The starting design was an antibody Fv set against the probable chemoreceptor glutamine deamidase CheD from a Dehalococcoidia bacterium.

Target sequence: MAATATERALGLGEWAVTGDRDAVLTCLGLGSCVALVLHDPSTSVGGMAHMVLPDSGAGRATDSSPAKFVDLAVPLLVEAMARAGANRSKVQARLVGGASMLEMPGRPNTMQIGERNAIAARAAIAAQKLPIVEEHLGGTKGRTVRLEVGTGRVDVSTAGQRE

Starting design: VH: EVQLVESGGGLVQPKGSLKLSCAASGFSLSHYGMNWVRQAPGKGLEWVARIDGKYDDYATYYADSVKDRFTISRDDSQSMLYLQMNNLKTEDTAMYYCVRQQLIYLSTGTIRGLDYWGQGTLVTVSA VL: DIQMTQSTSSLSASLGDRVTISCRASQDIDKNLNWYQQKPDGTVKVLIYYASDLHSGVPSRFSGSGSGTDYSLTISNLEQEDIATYFCQQSYSDPFTFGGGTKLEIK

In silico complex, binder last:
């Protein structure tokens, strides 16, 4: 009987954490969104969050999906990693996404949402004192990220191609 | 490879006591909730007890049918799970399985499925 | 306690058939429904968790569906090794409870 891996795709503002070595976590079609990938190689605890907006301020704190905001999602995911048994001193972070979308008329973007998300993510992870060991940020193309929890391997692909 | 091996089953008289053991390997026991599930001859599956992992404060839970007679415990340093069974009754006759609880936390909730099962150890309670 | 009901206690089917096993909960369990396979030798393995998520290593011919109180397990293209008893189980609240099982036989 052929074995298959369990794959879990995370939508906007969703997150997951698991120590199941056979699990695969995925964020599909990241445009301006940023995926946070956390992995502890010593325990094989892995996590991923699909983050949408940089900041929960200005009345968005009441959203039922707090992990869509980078400033809330990063500490949330770190705490979930610890609850699952990750060794905080060994957790490694990776960031994927943050592409620049085409600017729309009437939307004078002094800084595109993708870039704002990337900046916010770097700042929030630094506040958690975690190393960022890999980044696939910016650009103009959508990305898909896959984390193989057991190995910590992260695969990033763009519009039909892997990076 | 995740393995769970139960031992300590056998023949015991009513009101007697027995301690079951489960040796775990291939994973870090401290991260997981652990369960005992039993199956009486010719019957279905019945959950007996759970002890949570380290990060949920080792909380314990029991089925009403065994509460105050059975005690679940664990020794994470030895990778062992135990079930102390006191004041045994004939209706406790069953195959007892050691079972690992999944470790998946989601934004929408926690998955608590029973993902790895041992082969079981038989307990027979009869005069 | 949440009562889990598998209305069919035994099922006969032919190799290659598509089989559906039903499970009903006495209250809404919000997809906290798992499926287990018990082989004739007593070996138990999880097949499906959270109503529809396949456990690692389980063949894709197994699938789960349902929500609320009504759930099902489907086996496509039945094979000889699928001879087993299938149990549903809720993990929504303590105590965890199992359905009575559905024994699948190949005729």

HC and LC mark the binder's heavy and light chains, each numbered sequentially rather than by an antibody scheme. All structures were predicted and all changes in binding were computed from them, so nothing was measured.

CDR-H3 lay along a target strand, with HC Y105 and S107 pairing backbone to backbone with target V17 and W15. In CDR-H2, HC Y55 rested on target helix residue R83, and HC D56 formed a salt bridge with it. In CDR-L2, LC D53 formed a salt bridge with target R8, and LC S56 hydrogen-bonded to target D22.

Trial 1 made the swap HC H31N in CDR-H1, and predicted affinity was gained as a result. The histidine had rested against target loop residue G85, and the smaller, still polar asparagine did the same, so the contacts did not explain the gain. This variant became the working design, the base for further swaps.

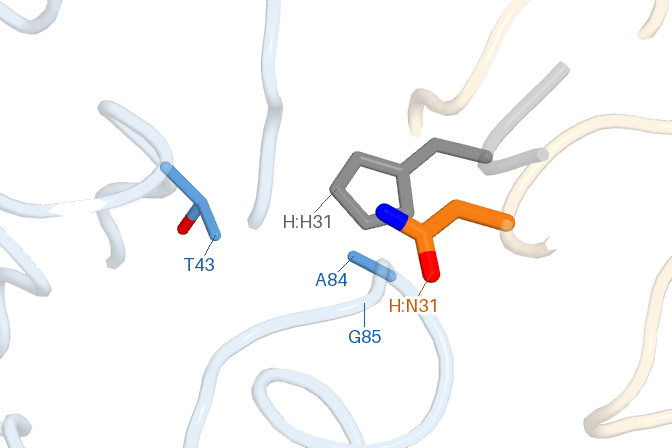
HC H31N is shown with target T43, A84 and G85, with the old side chain gray, the new one orange and the target residues blue. These views use one predicted model apiece and draw its polar contacts as dashes; only those that persist from model to model count as bonds in the text.

In trial 2, HC I104V/S107P in CDR-H3 produced far looser predicted binding than the working design. HC I104 had only grazed target V17 and T18, whereas HC S107 had lain against target E14 and W15 and hydrogen-bonded to the W15 backbone. The variant could not be placed reliably on the target. Proline has neither a backbone NH nor a hydroxyl, so it may have broken the strand pairing, although its effect could not be separated from the valine's. Both swaps were dropped.

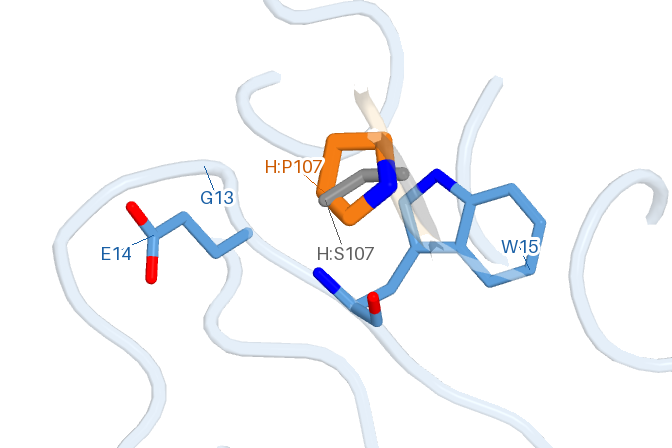
HC S107P is shown with target G13, E14 and W15.

In trial 3, modelled binding after HC G113W in CDR-H3 moved upward. The glycine had made no lasting contact, while the tryptophan lay against target loop residue D20. HC Q102 also gained contact with target D20, and LC D53 with target T6. In exchange, HC Y55, L103 and L106 lost their packing against target A82, A84 and R8, respectively. The large ring probably reached surface that glycine had left uncovered, outweighing those losses. The swap was kept.

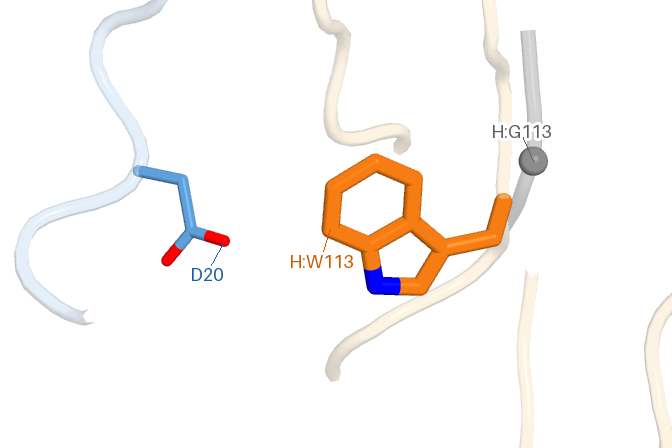
HC G113W is shown with target D20.

In trial 4, HC I104V/Y105E greatly weakened predicted binding. HC I104 had touched target T18, and HC Y105 had spanned strand and helix by contacting target W15, R83 and A84. No dependable bound arrangement emerged afterward. Glutamate might seem a good partner for an arginine, but it cannot replace a broad aromatic face, which was a plausible cause of the loss. However, HC I104V was also present in trial 2 and could have contributed both times. Neither swap was carried forward.

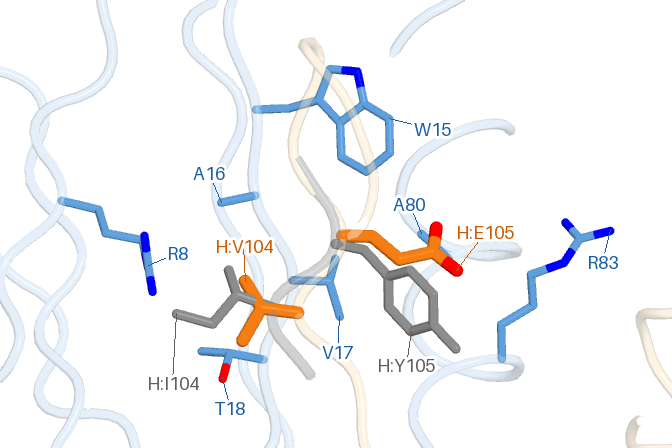
HC I104V/Y105E is shown with target residues including W15, V17, T18 and R83.

In trial 5, the HC L106I/LC K31N variant was predicted to be about as good a binder as the working design. In CDR-H3, the leucine had sat against target A16, while the isoleucine only brushed target R8, W15 and A16. HC S107 also lost its packing with target E14 and W15. LC position 31, in CDR-L1, had no stable contact with either side chain. The thinner packing carried no evident net cost, but the pair offered no gain and was set aside.

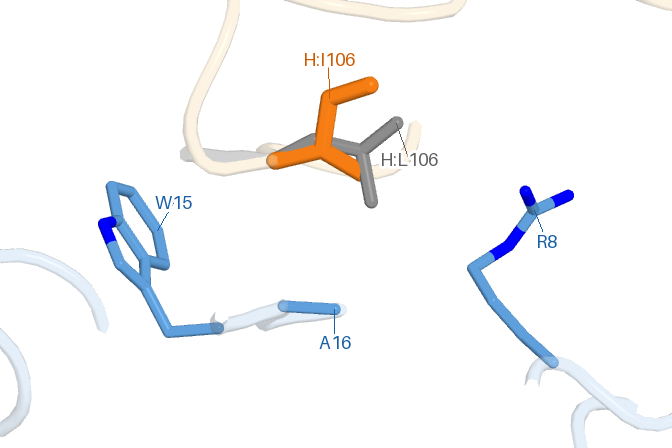
HC L106I is shown with target R8, W15 and A16.

Trial 6 introduced LC S56Y in CDR-L2, and a great deal of predicted affinity was lost. The serine had both touched and hydrogen-bonded to target D22, and the tyrosine kept the contact without the bond. Tyrosine holds its hydroxyl much farther from the backbone, so it probably fitted poorly where a small polar group had sat close to the carboxylate. Serine stayed.

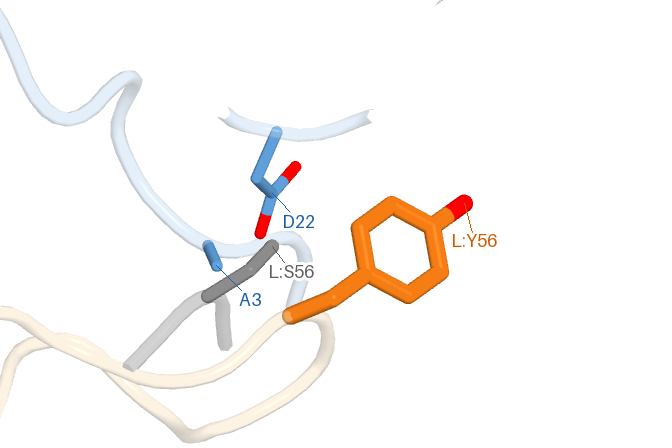
LC S56Y is shown with target A3 and D22.

In trial 7, LC D53V in CDR-L2 produced much looser computed binding than the working design. The aspartate had formed a salt bridge with target R8 and rested on target T6, whereas valine made no sustained contact. HC L106 regained its packing against target R8, which evidently did not compensate. Removing the arginine's negative partner was the likely cause, and the swap was discarded.

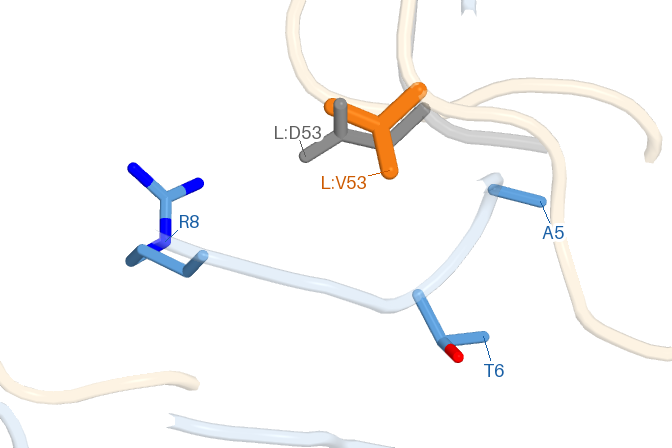
LC D53V is shown with target A5, T6 and R8.

In trial 8, modelled binding after LC Y50R in CDR-L2 moved downward. The tyrosine had only skimmed target R8, and the new arginine put a positive charge close to that positive side chain. Repulsion probably explained the drop, showing how a position with little contact can still matter through charge. Tyrosine was retained.

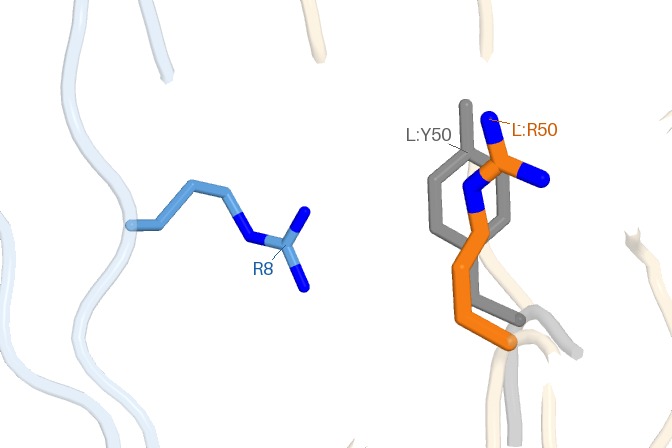
LC Y50R is shown with target R8.

In trial 9, LC H55R/F96Y improved predicted binding. Neither original residue had consistently touched the target. LC R55, in CDR-L2, now just reached target D22, while LC Y96, in CDR-L3, still made no stable contact. Attraction between arginine and aspartate was a reasonable explanation, but neither swap was tested alone, so the gain belonged to the pair. Both entered the working design.

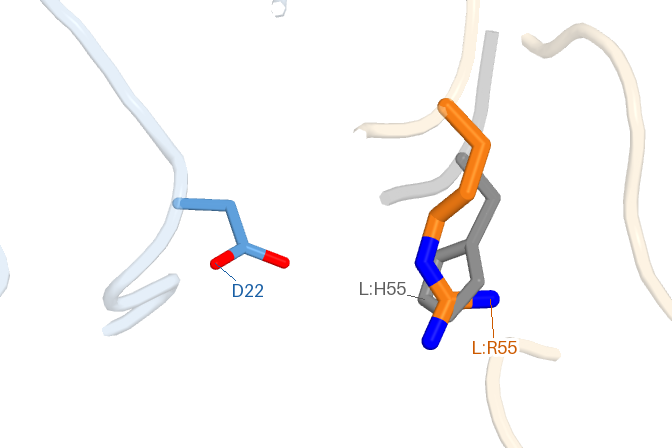
LC H55R is shown with target D22.

In trial 10, the HC D52R variant was computed to bind about as well as the working design. Neither side chain at this CDR-H2 position engaged the target steadily, but the nearby salt bridge from HC D56 to target R83 disappeared. That bridge may have contributed little, or its loss may have been offset in a way the contacts did not reveal. The swap was not kept.

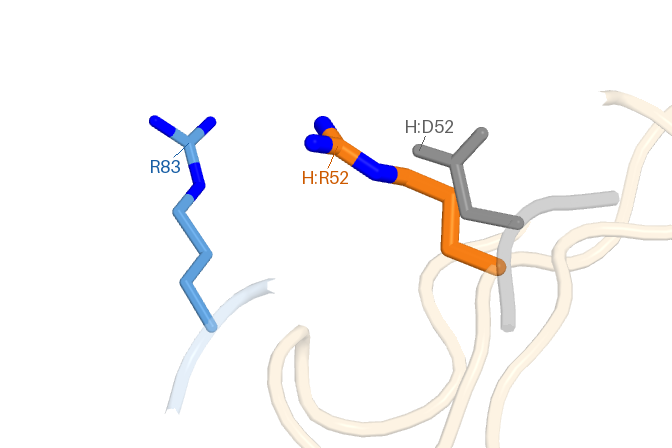
HC D52R is shown with target R83.

Trial 11 introduced HC G53K in CDR-H2, and predicted affinity was gained as a result. The glycine had made no lasting contact, and the lysine only grazed target R83. The larger change was at HC Y55, which left target G85, packed against target A82 and formed a hydrogen bond to target E79. Since lysine offers no charge attraction to arginine, the benefit was probably indirect, through a better seating of the loop on the helix. The swap was carried forward.

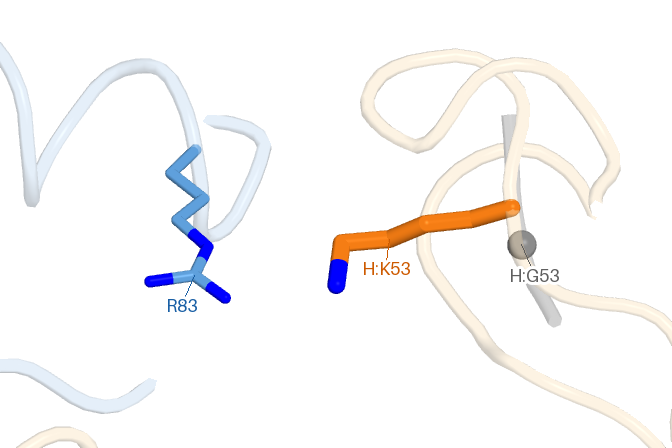
HC G53K is shown with target R83.

In trial 12, the framework swap LC Y49F produced predicted binding roughly equivalent to the working design's. Both rings made only glancing contact with target R8 and D20, suggesting that the tyrosine hydroxyl added little there. The working design was unchanged.

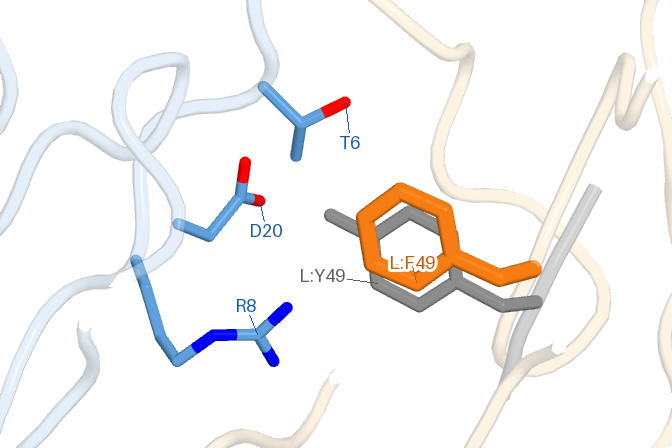
LC Y49F is shown with target T6, R8 and D20.

In trial 13, modelled binding after HC N31Q moved neither clearly up nor down. The asparagine by then only brushed target A84 and G85, while glutamine, longer by a methylene, reached target T43. The two amides apparently served about equally well despite their different contacts, and asparagine stayed.

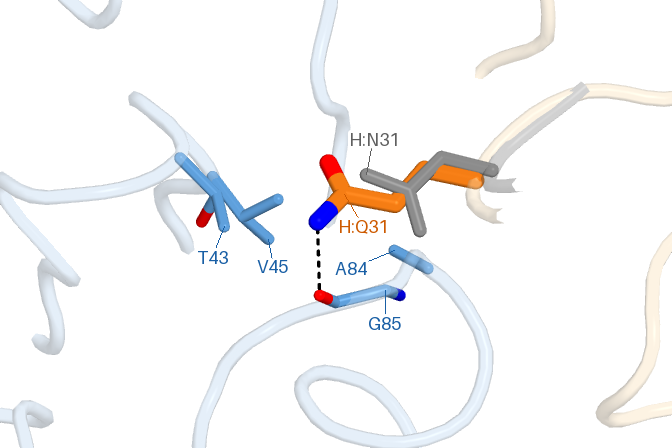
HC N31Q is shown with target T43, V45, A84 and G85.

In trial 14, HC I104Y in CDR-H3 weakened predicted binding. The isoleucine had rested on target T18, while the tyrosine contacted target R8, A16, T18, A23 and L25. The wider contact did not explain the loss. The ring may have crowded the paired strands or buried its hydroxyl without a partner. The swap was dropped.

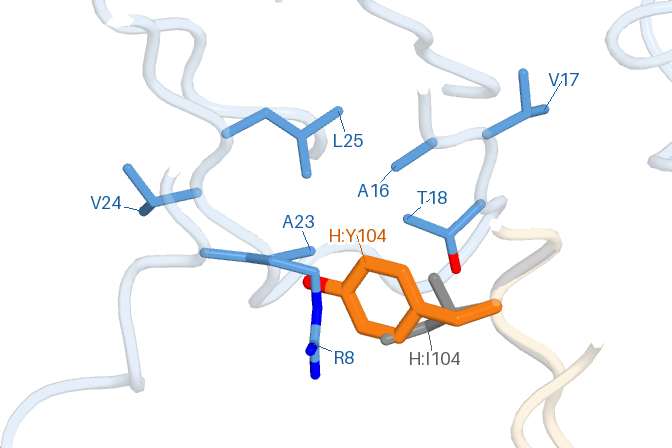
HC I104Y is shown with target residues including R8, A16, T18, A23 and L25.

The best design overall was the one from trial 11, carrying HC H31N/G53K/G113W and LC H55R/F96Y. It was predicted to bind far better than the starting design, with a confidently modelled interface. In that complex, LC R55 formed a salt bridge with target D22, while LC S56 touched the same residue without its earlier hydrogen bond.

Final design: VH: EVQLVESGGGLVQPKGSLKLSCAASGFSLSNYGMNWVRQAPGKGLEWVARIDKKYDDYATYYADSVKDRFTISRDDSQSMLYLQMNNLKTEDTAMYYCVRQQLIYLSTGTIRWLDYWGQGTLVTVSA VL: DIQMTQSTSSLSASLGDRVTISCRASQDIDKNLNWYQQKPDGTVKVLIYYASDLRSGVPSRFSGSGSGTDYSLTISNLEQEDIATYFCQQSYSDPYTFGGGTKLEIK

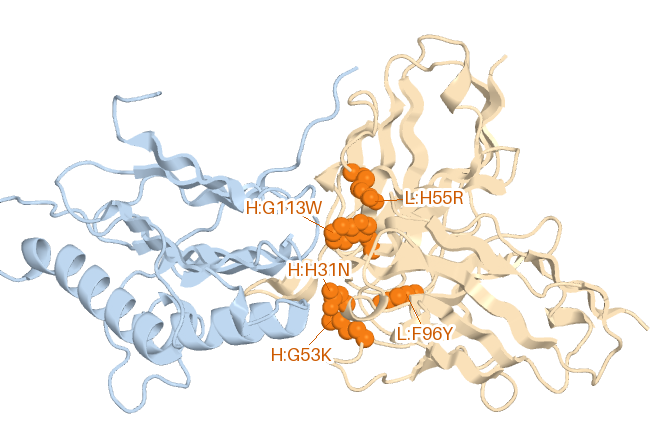
The whole final complex is shown with the target pale blue, the binder pale orange and the side chains that differ from the start as orange spheres.

Taken together, the predictions favored a binder whose CDR-H3 paired with the target strand from E14 to T18. That loop had an aromatic HC Y105 spanning strand and helix, a small polar HC S107, isoleucine at HC 104, an aliphatic side chain at HC 106, and a large ring at HC 113 against target D20. In CDR-L2, they favored complementary charges, with acidic LC D53 facing target R8 and basic LC R55 facing target D22, though the latter was tested only with LC Y96. A small polar side chain suited LC 56. Near the target helix, they favored an amide at HC 31 and lysine at HC 53, with HC Y55 hydrogen-bonded to target E79.

The predictions disfavored removing the acid at LC 53, placing a positive charge at LC 50 beside target R8, and putting a bulky tyrosine at LC 56 or HC 104. They also strongly disfavored proline at HC 107 and glutamate at HC 105, each seen only alongside valine at HC 104.